Side-chain swaps in a nanobody against an anti-sigma factor antagonist

The target is an anti-sigma factor antagonist from Actinoplanes, possibly a single domain of it: MDQTALIDVELDRGHLPAALVVRISGELDFGTTPKVLSVIEGEPPAGSSMIVDLSEVGFCDSSALGVLILVQQATETVGGRTFLAGAQRQVSSALRVTSLDQLFVMCADVDAALHEIRTA

The starting binder is a nanobody, numbered sequentially rather than by an antibody scheme: QVQLVESGGGSVQAGGSLRLSCAASGSTFKFISMGWFRQAPGKEREGVAALNTIDGRTYYADSVKGRFTVSLDNAKNTVYLQMNSLKPEDTALYYCAATHALISEDFTPEEFRYWGQGTQVTVSA

Folding the sequences together gives this model.
């Protein structure tokens, strides 16, 4: 089976211009991260924040962390903030151990992230 | 399409210096990690020096610490390896490598997705 078939990435543009929601499901690792980078190339639009929904991601390695860093850098370049929604225990532990959690706004879910954007 | 092009290899006497360059192109995303590996005849490819582009942290094999320096020129999208006090045992084909992932302190070839063709460094006694 093609390694990229083990991951799904959806863009939800329904909250623009405030935020672009990126929904990821499956395993985010060395074999699957190229698909994610291909989908998010050129995103987000100027002035928009990014909400990365990780609620369906059970595993995250150094390649996954690299993708999240790249999203944060792209979003910061256009003036937005990066929110990580629904990160599971393995994923949030990996971020904390590497001190990468400080780059993101951690939220329980996408709705919580949207609330933070509206009240900021 | 990502391309890594090494240059600066050549022949030098022991004690001499060389500077390798690796020009990176073809990626919309900045590389998170870049570095240099080498392979001598009959030996496995081994890490030489690597750099984290986010925080500037550098990593070196014990055999080259104090003699080699890895650096990055963001404006030119180019990583360098300055090699001083060269020894015959530094003779090898030197490869540039890059990836969109964080690497460990023991940086191994398996952690890197993209590779150059290599540039030969020959150090004569």
């Amino acid at each position: 089976m093609d390694q990229t078939a083990l991951i799904d990435v959806e863009l939800d543009r329904g909250h623009l211009p405030a935020a672009l929601v990126v929904r990821i499901s499956g395993e985010l690792d060395f074999g699957t991260t190229p698909k994610v980078l291909s989908v998010i190339e050129g995103e987000p639009p100027a002035g928009s924040s990014m909400i990365v929904d990780l609620s369906e991601v059970g595993f995250c390695d150094s390649s996954a962390l690299g993708v999240l860093i790249l999203v944060q850098q792209a979003t910061e370049t256009v003036g937005g903030r990066t929110f990580l929604a629904g990160a599971q225990r393995q994923v949030s532990s990996a971020l904390r151990v590497t001190s990468l959690d400080q780059l993101f706004v951690m939220c329980a879910d996408v709705d919580a992230a949207l609330h933070e954007i509206r009240t900021a | 399409q990502v391309q890594l092009v090494e240059s600066g290899g050549g022949s030098v006497q022991a004690g001499g210096s060389l500077r390798l360059s690796c020009a990176a192109s073809g990626s919309t995303f900045k590389f998170i990690s870049m570095g240099w590996f080498r392979q001598a005849p009959g030996k496995e490819r081994e890490g030489v020096a690597a750099l984290n582009t986010i925080d500037g942290r550098t990593y070196y094999a014990d055999s080259v610490k104090g003699r080699f320096t890895v650096s990055l020129d963001n404006a030119k999208n180019t990583v360098y390896l300055q090699m001083n006090s060269l020894k015959p045992e530094d003779t090898a084909l030197y490869y540039c490598a890059a990836t969109h992932a964080l690497i460990s302190e023991d940086f191994t070839p398996e952690e890197f997705r993209y590779w150059g063709q290599g540039t030969q460094v020959t150090v004569s006694a």

The site is a largely helical surface, where the target's hydrophobic L37, I40, L65, I69 and L70 lie alongside polar T33, S62 and S63 and loop residues F30 and E41. The nanobody meets it with T28, F29 and I32 of CDR1 and H100, A101, L102 and R113 of CDR3. All structures and outcomes here come from a structural model and remain untested by experiment. Each round alters the reference, the best design so far, and is compared with it.

Round 1 combines F29→L and R113→D, and predicted binding is much weaker. In the reference, F29 rests against the target's L37, I40, E41 and L70, while R113 lies on target F30 and P34 and hydrogen bonds to the F30 backbone. The variant cannot be placed reliably. Leucine offers less surface and aspartate cannot donate that bond, so either swap could be responsible.

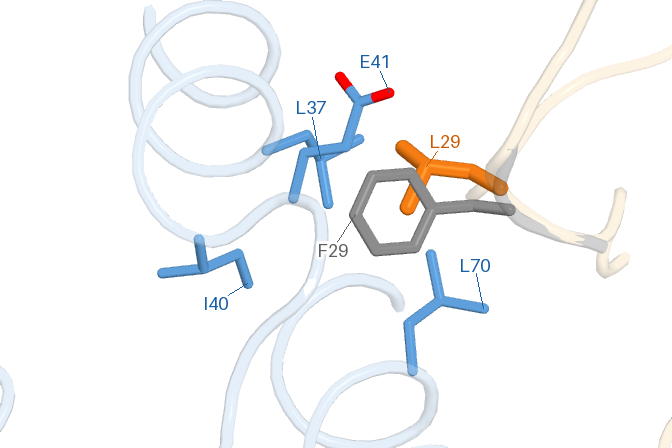
F29→L overlaid on the reference pose, with the old side chain gray, the new one orange, and target L37, I40, E41 and L70 blue. In every panel, a dashed line is a polar contact in that particular model; the text goes by what most predictions agree on, which may be fewer bonds.

Round 2, F29→K with I54→P, ranks far worse. Lysine would bring a charge to the mostly hydrophobic patch under F29. Proline constrains the CDR2 backbone where I54 only grazes target I69 and Q73. With no dependable pose, these possible costs cannot be separated.

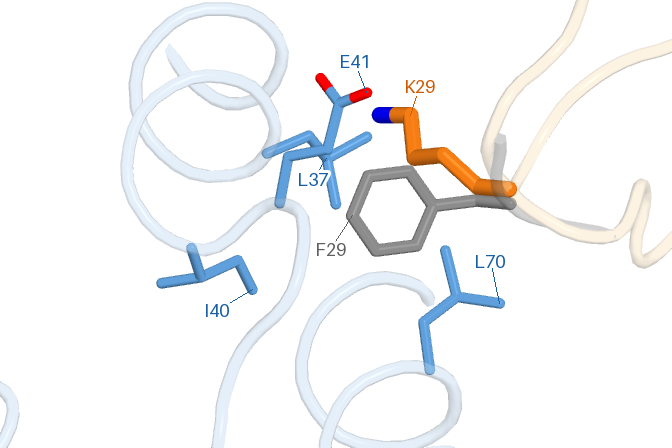
F29→K overlaid on the reference pose, beside target L37, I40, E41 and L70.

Round 3 pairs I32→V with L102→I and ranks worse. I32 lies against target I69 and L70; L102 touches L65 and I69 and makes a backbone hydrogen bond to S62. Both swaps are conservative, but valine is shorter and isoleucine branches closer to the backbone. The pose becomes uncertain, suggesting that shape matters as well as hydrophobicity.

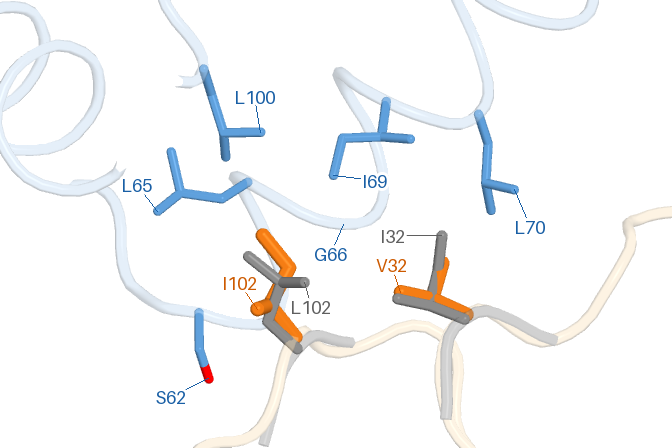
L102→I and I32→V near target S62, L65, I69 and L70.

In round 4, I32→R and E110→Q are strongly disfavored by the calculation. Arginine would put a long, charged side chain against target I69 and L70, whereas E110 in CDR3 merely brushes target F30. The arginine seems the likelier cause, though no trustworthy pose emerges to support this.

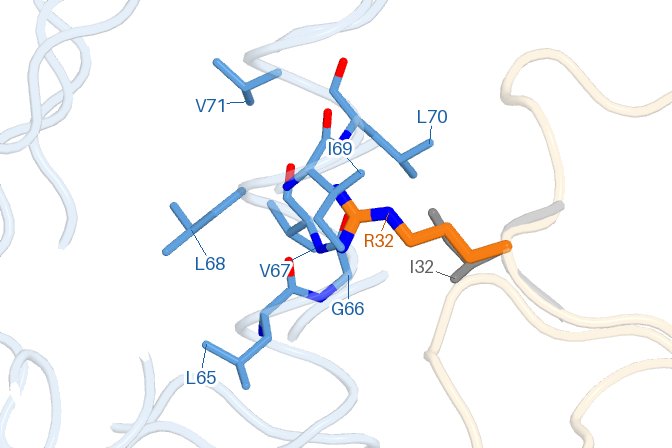
I32→R overlaid on the reference pose, facing the target stretch from L65 to V71.

Round 5 makes the single swap R113→F, and predicted binding is far weaker. Phenylalanine could in principle lie on target F30 and P34, but its side chain cannot hydrogen bond to the F30 backbone. The model finds no convincing placement, which suggests that hydrophobic bulk cannot replace the arginine's reach and polar tip.

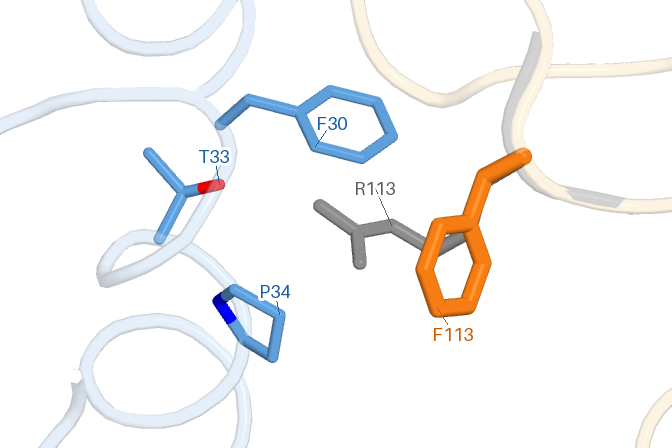
R113→F overlaid on the reference pose, beside target F30, T33 and P34.

Round 6 introduces I54→M and L102→M, and the design ranks much worse. Flexible, unbranched methionine may fit target L65 and I69 less snugly than L102 does. The pose is unresolved, however, and the swap at the more peripheral position 54 may contribute.

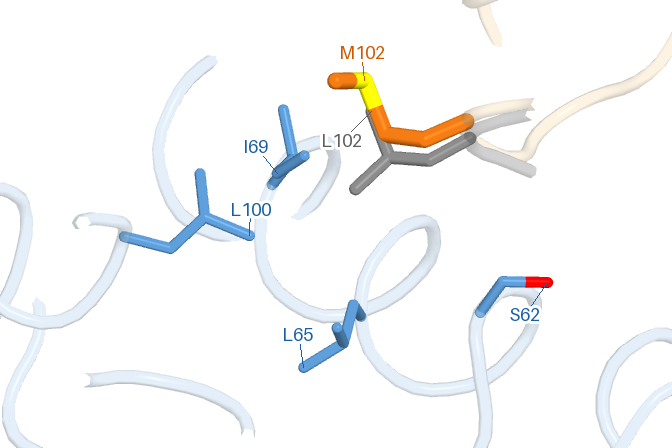
L102→M overlaid on the reference pose, near target S62, L65, I69 and L100.

With I32→V and R113→K in round 7, predicted binding is again much weaker. Valine shortens the reach toward target I69 and L70. Lysine keeps the positive charge beside target F30 but lacks arginine's flat, hydrogen-bonding guanidinium group. No reliable pose shows which matters more.

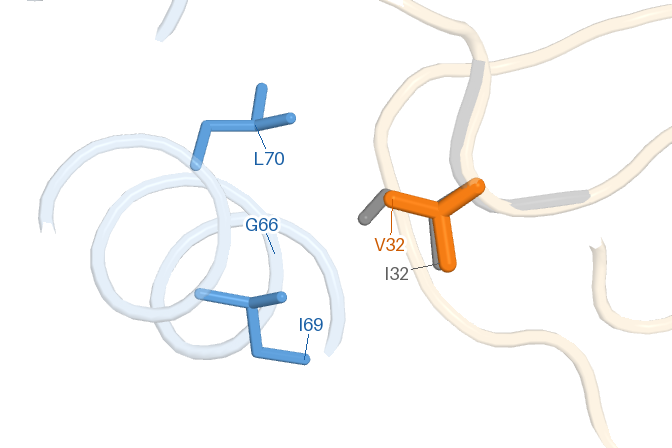
I32→V overlaid on the reference pose, near target G66, I69 and L70.

Round 8 tries F29→L with A101→V, which the calculation heavily disfavors. The ring over target L37 and L70 is removed, and branched valine may crowd target S63, which A101 touches. The placement is uncertain, and because F29→L again has a partner, its own effect remains unknown.

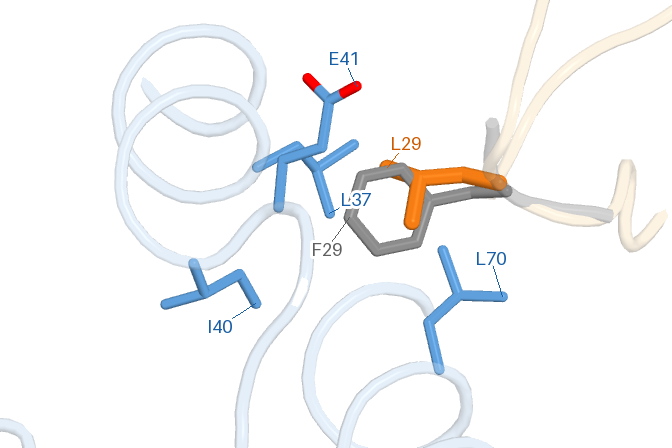
F29→L overlaid on the reference pose, against target L37, I40, E41 and L70.

Round 9 makes one swap, H100→Y, and predicted binding is stronger. Both residues lie against target L37 and L70, so no new contact explains the gain. The larger tyrosine ring plausibly covers these leucines better than the more polar imidazole. Y100 enters the reference.

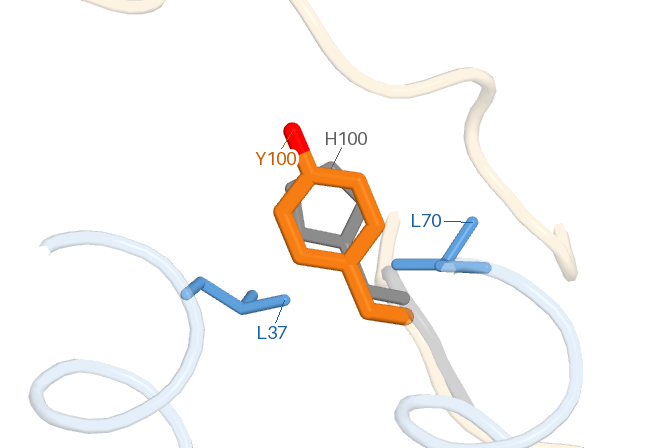
H100→Y beside target L37 and L70.

Round 10 adds L102→I and R113→L, and ranks far worse than the new reference. Isoleucine reshapes the side chain against target L65, while leucine cannot keep the arginine's hydrogen bond to target F30. The pose is uncertain, but the result agrees with round 5, where position 113 also became nonpolar.

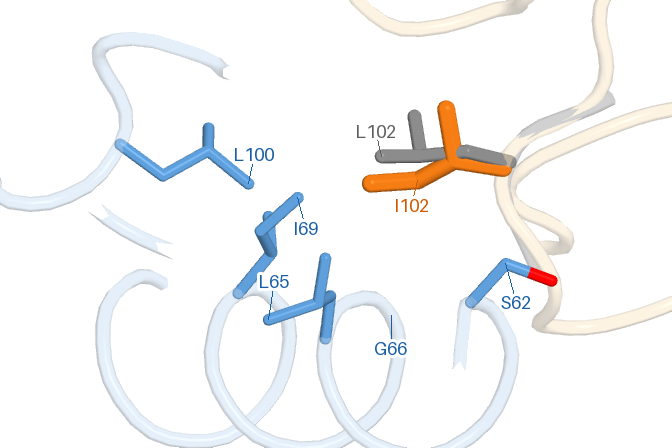
L102→I near target S62, L65, G66, I69 and L100.

In round 11, I54→V and T99→Y are strongly favored by the calculation. V54 keeps the contact that I54 now makes with target I69. In CDR3, T99 hardly reaches target F30, whereas Y99 lies against it and hydrogen bonds to T33, using both ring and hydroxyl. The binder's L102 also gains contacts with target T98 and L100 and a backbone-to-backbone hydrogen bond with S62, as if the loop settles more closely. The tyrosine is the more visible explanation, but neither swap is tested alone. Both are carried forward.

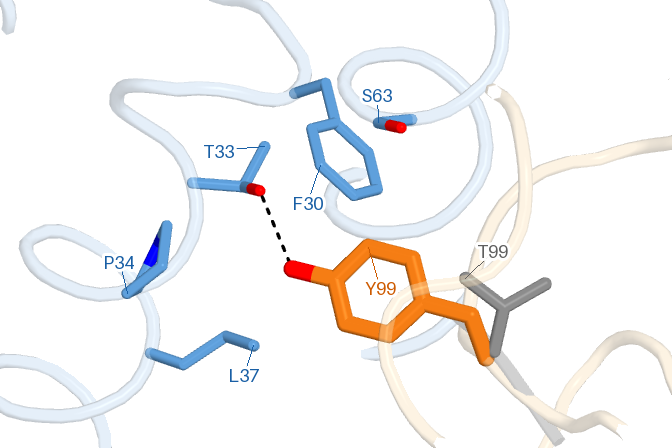
T99→Y among target F30, T33, P34, L37 and S63.

Round 12, Y100→P, ranks far worse. Proline removes the ring from target L37 and L70 and restricts the CDR3 backbone, and the model no longer settles on a pose. Together with round 9, this suggests that the position benefits from a broad aromatic face, although loop distortion could also explain the loss.

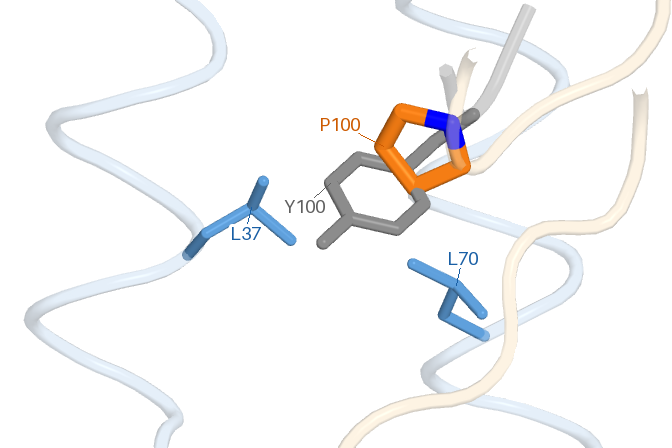
Y100→P overlaid on the reference pose, beside target L37 and L70.

Round 13 combines T28→K and A101→S, and predicted binding is stronger. T28 touches target E41 in the reference; K28 keeps that contact and adds a salt bridge. S101 sits against target S62 and S63 just as A101 does. Charge pairing is a plausible source of the gain, though the serine's share is unknown. Both swaps join the reference.

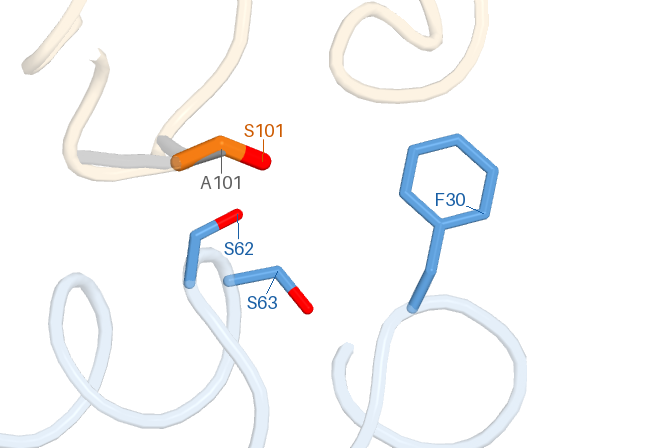
A101→S near target F30, S62 and S63.

Round 14 tests F29→P alone, and it is sharply disfavored by the calculation. F29 spans target L37, E41 and L70, while proline reaches only L70. The lost coverage probably accounts for the result, perhaps along with strain in CDR1.

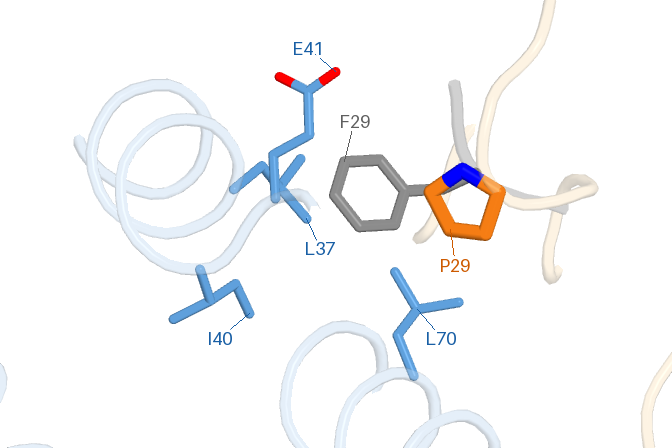
F29→P beside target L37, I40, E41 and L70.

Round 15 pairs F29→M with L102→I and ranks much worse. M29 keeps the phenylalanine's target partners and adds I40, so lost contacts there do not explain the drop. I102 retains target L65, I69 and the backbone bond to S62 and picks up G66, but loses T98 and L100. The binder's E111 also loses its hydrogen bond to S62. Earlier branching at position 102 may seat CDR3 less well, though methionine could also be a poor substitute for a rigid ring.

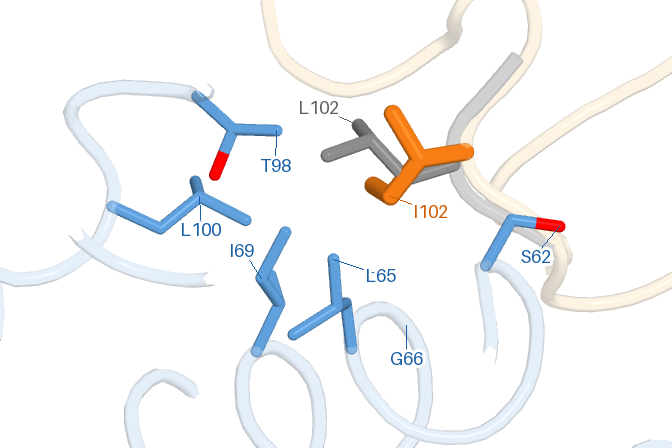
L102→I among target S62, L65, G66, I69, T98 and L100.

The best design overall comes from round 13 and carries T28→K, I54→V, T99→Y, H100→Y and A101→S. It ranks far better than the start, and its interface is predicted with confidence: QVQLVESGGGSVQAGGSLRLSCAASGSKFKFISMGWFRQAPGKEREGVAALNTVDGRTYYADSVKGRFTVSLDNAKNTVYLQMNSLKPEDTALYYCAAYYSLISEDFTPEEFRYWGQGTQVTVSA

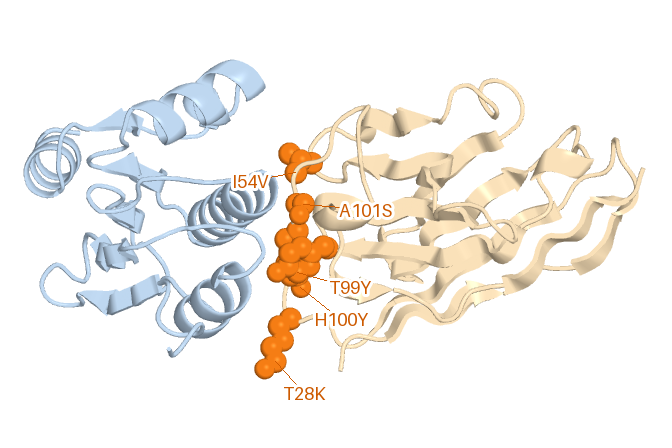
The final complex, with the target pale blue, the binder pale orange, and side chains that differ from the start as orange spheres.

Against this target, the predictions favor close hydrophobic coverage bordered by specific polar contacts. The binder's aromatic F29 and Y100 cover target L37 and L70, aliphatic I32 and V54 meet I69, and L102 reaches L65, I69, T98 and L100 while its backbone bonds to S62. Around this core, the favored design offers Y99 to target F30 and T33, R113 to the F30 backbone and P34, positive K28 to E41, and small S101 and hydrogen-bonding E111 to S62.

The calculation disfavors proline at binder positions 29 and 100 and phenylalanine at 113, each tested alone. Paired swaps argue, less directly, against placing charge on the hydrophobic patch and against even conservative replacements of F29, I32, L102 and R113.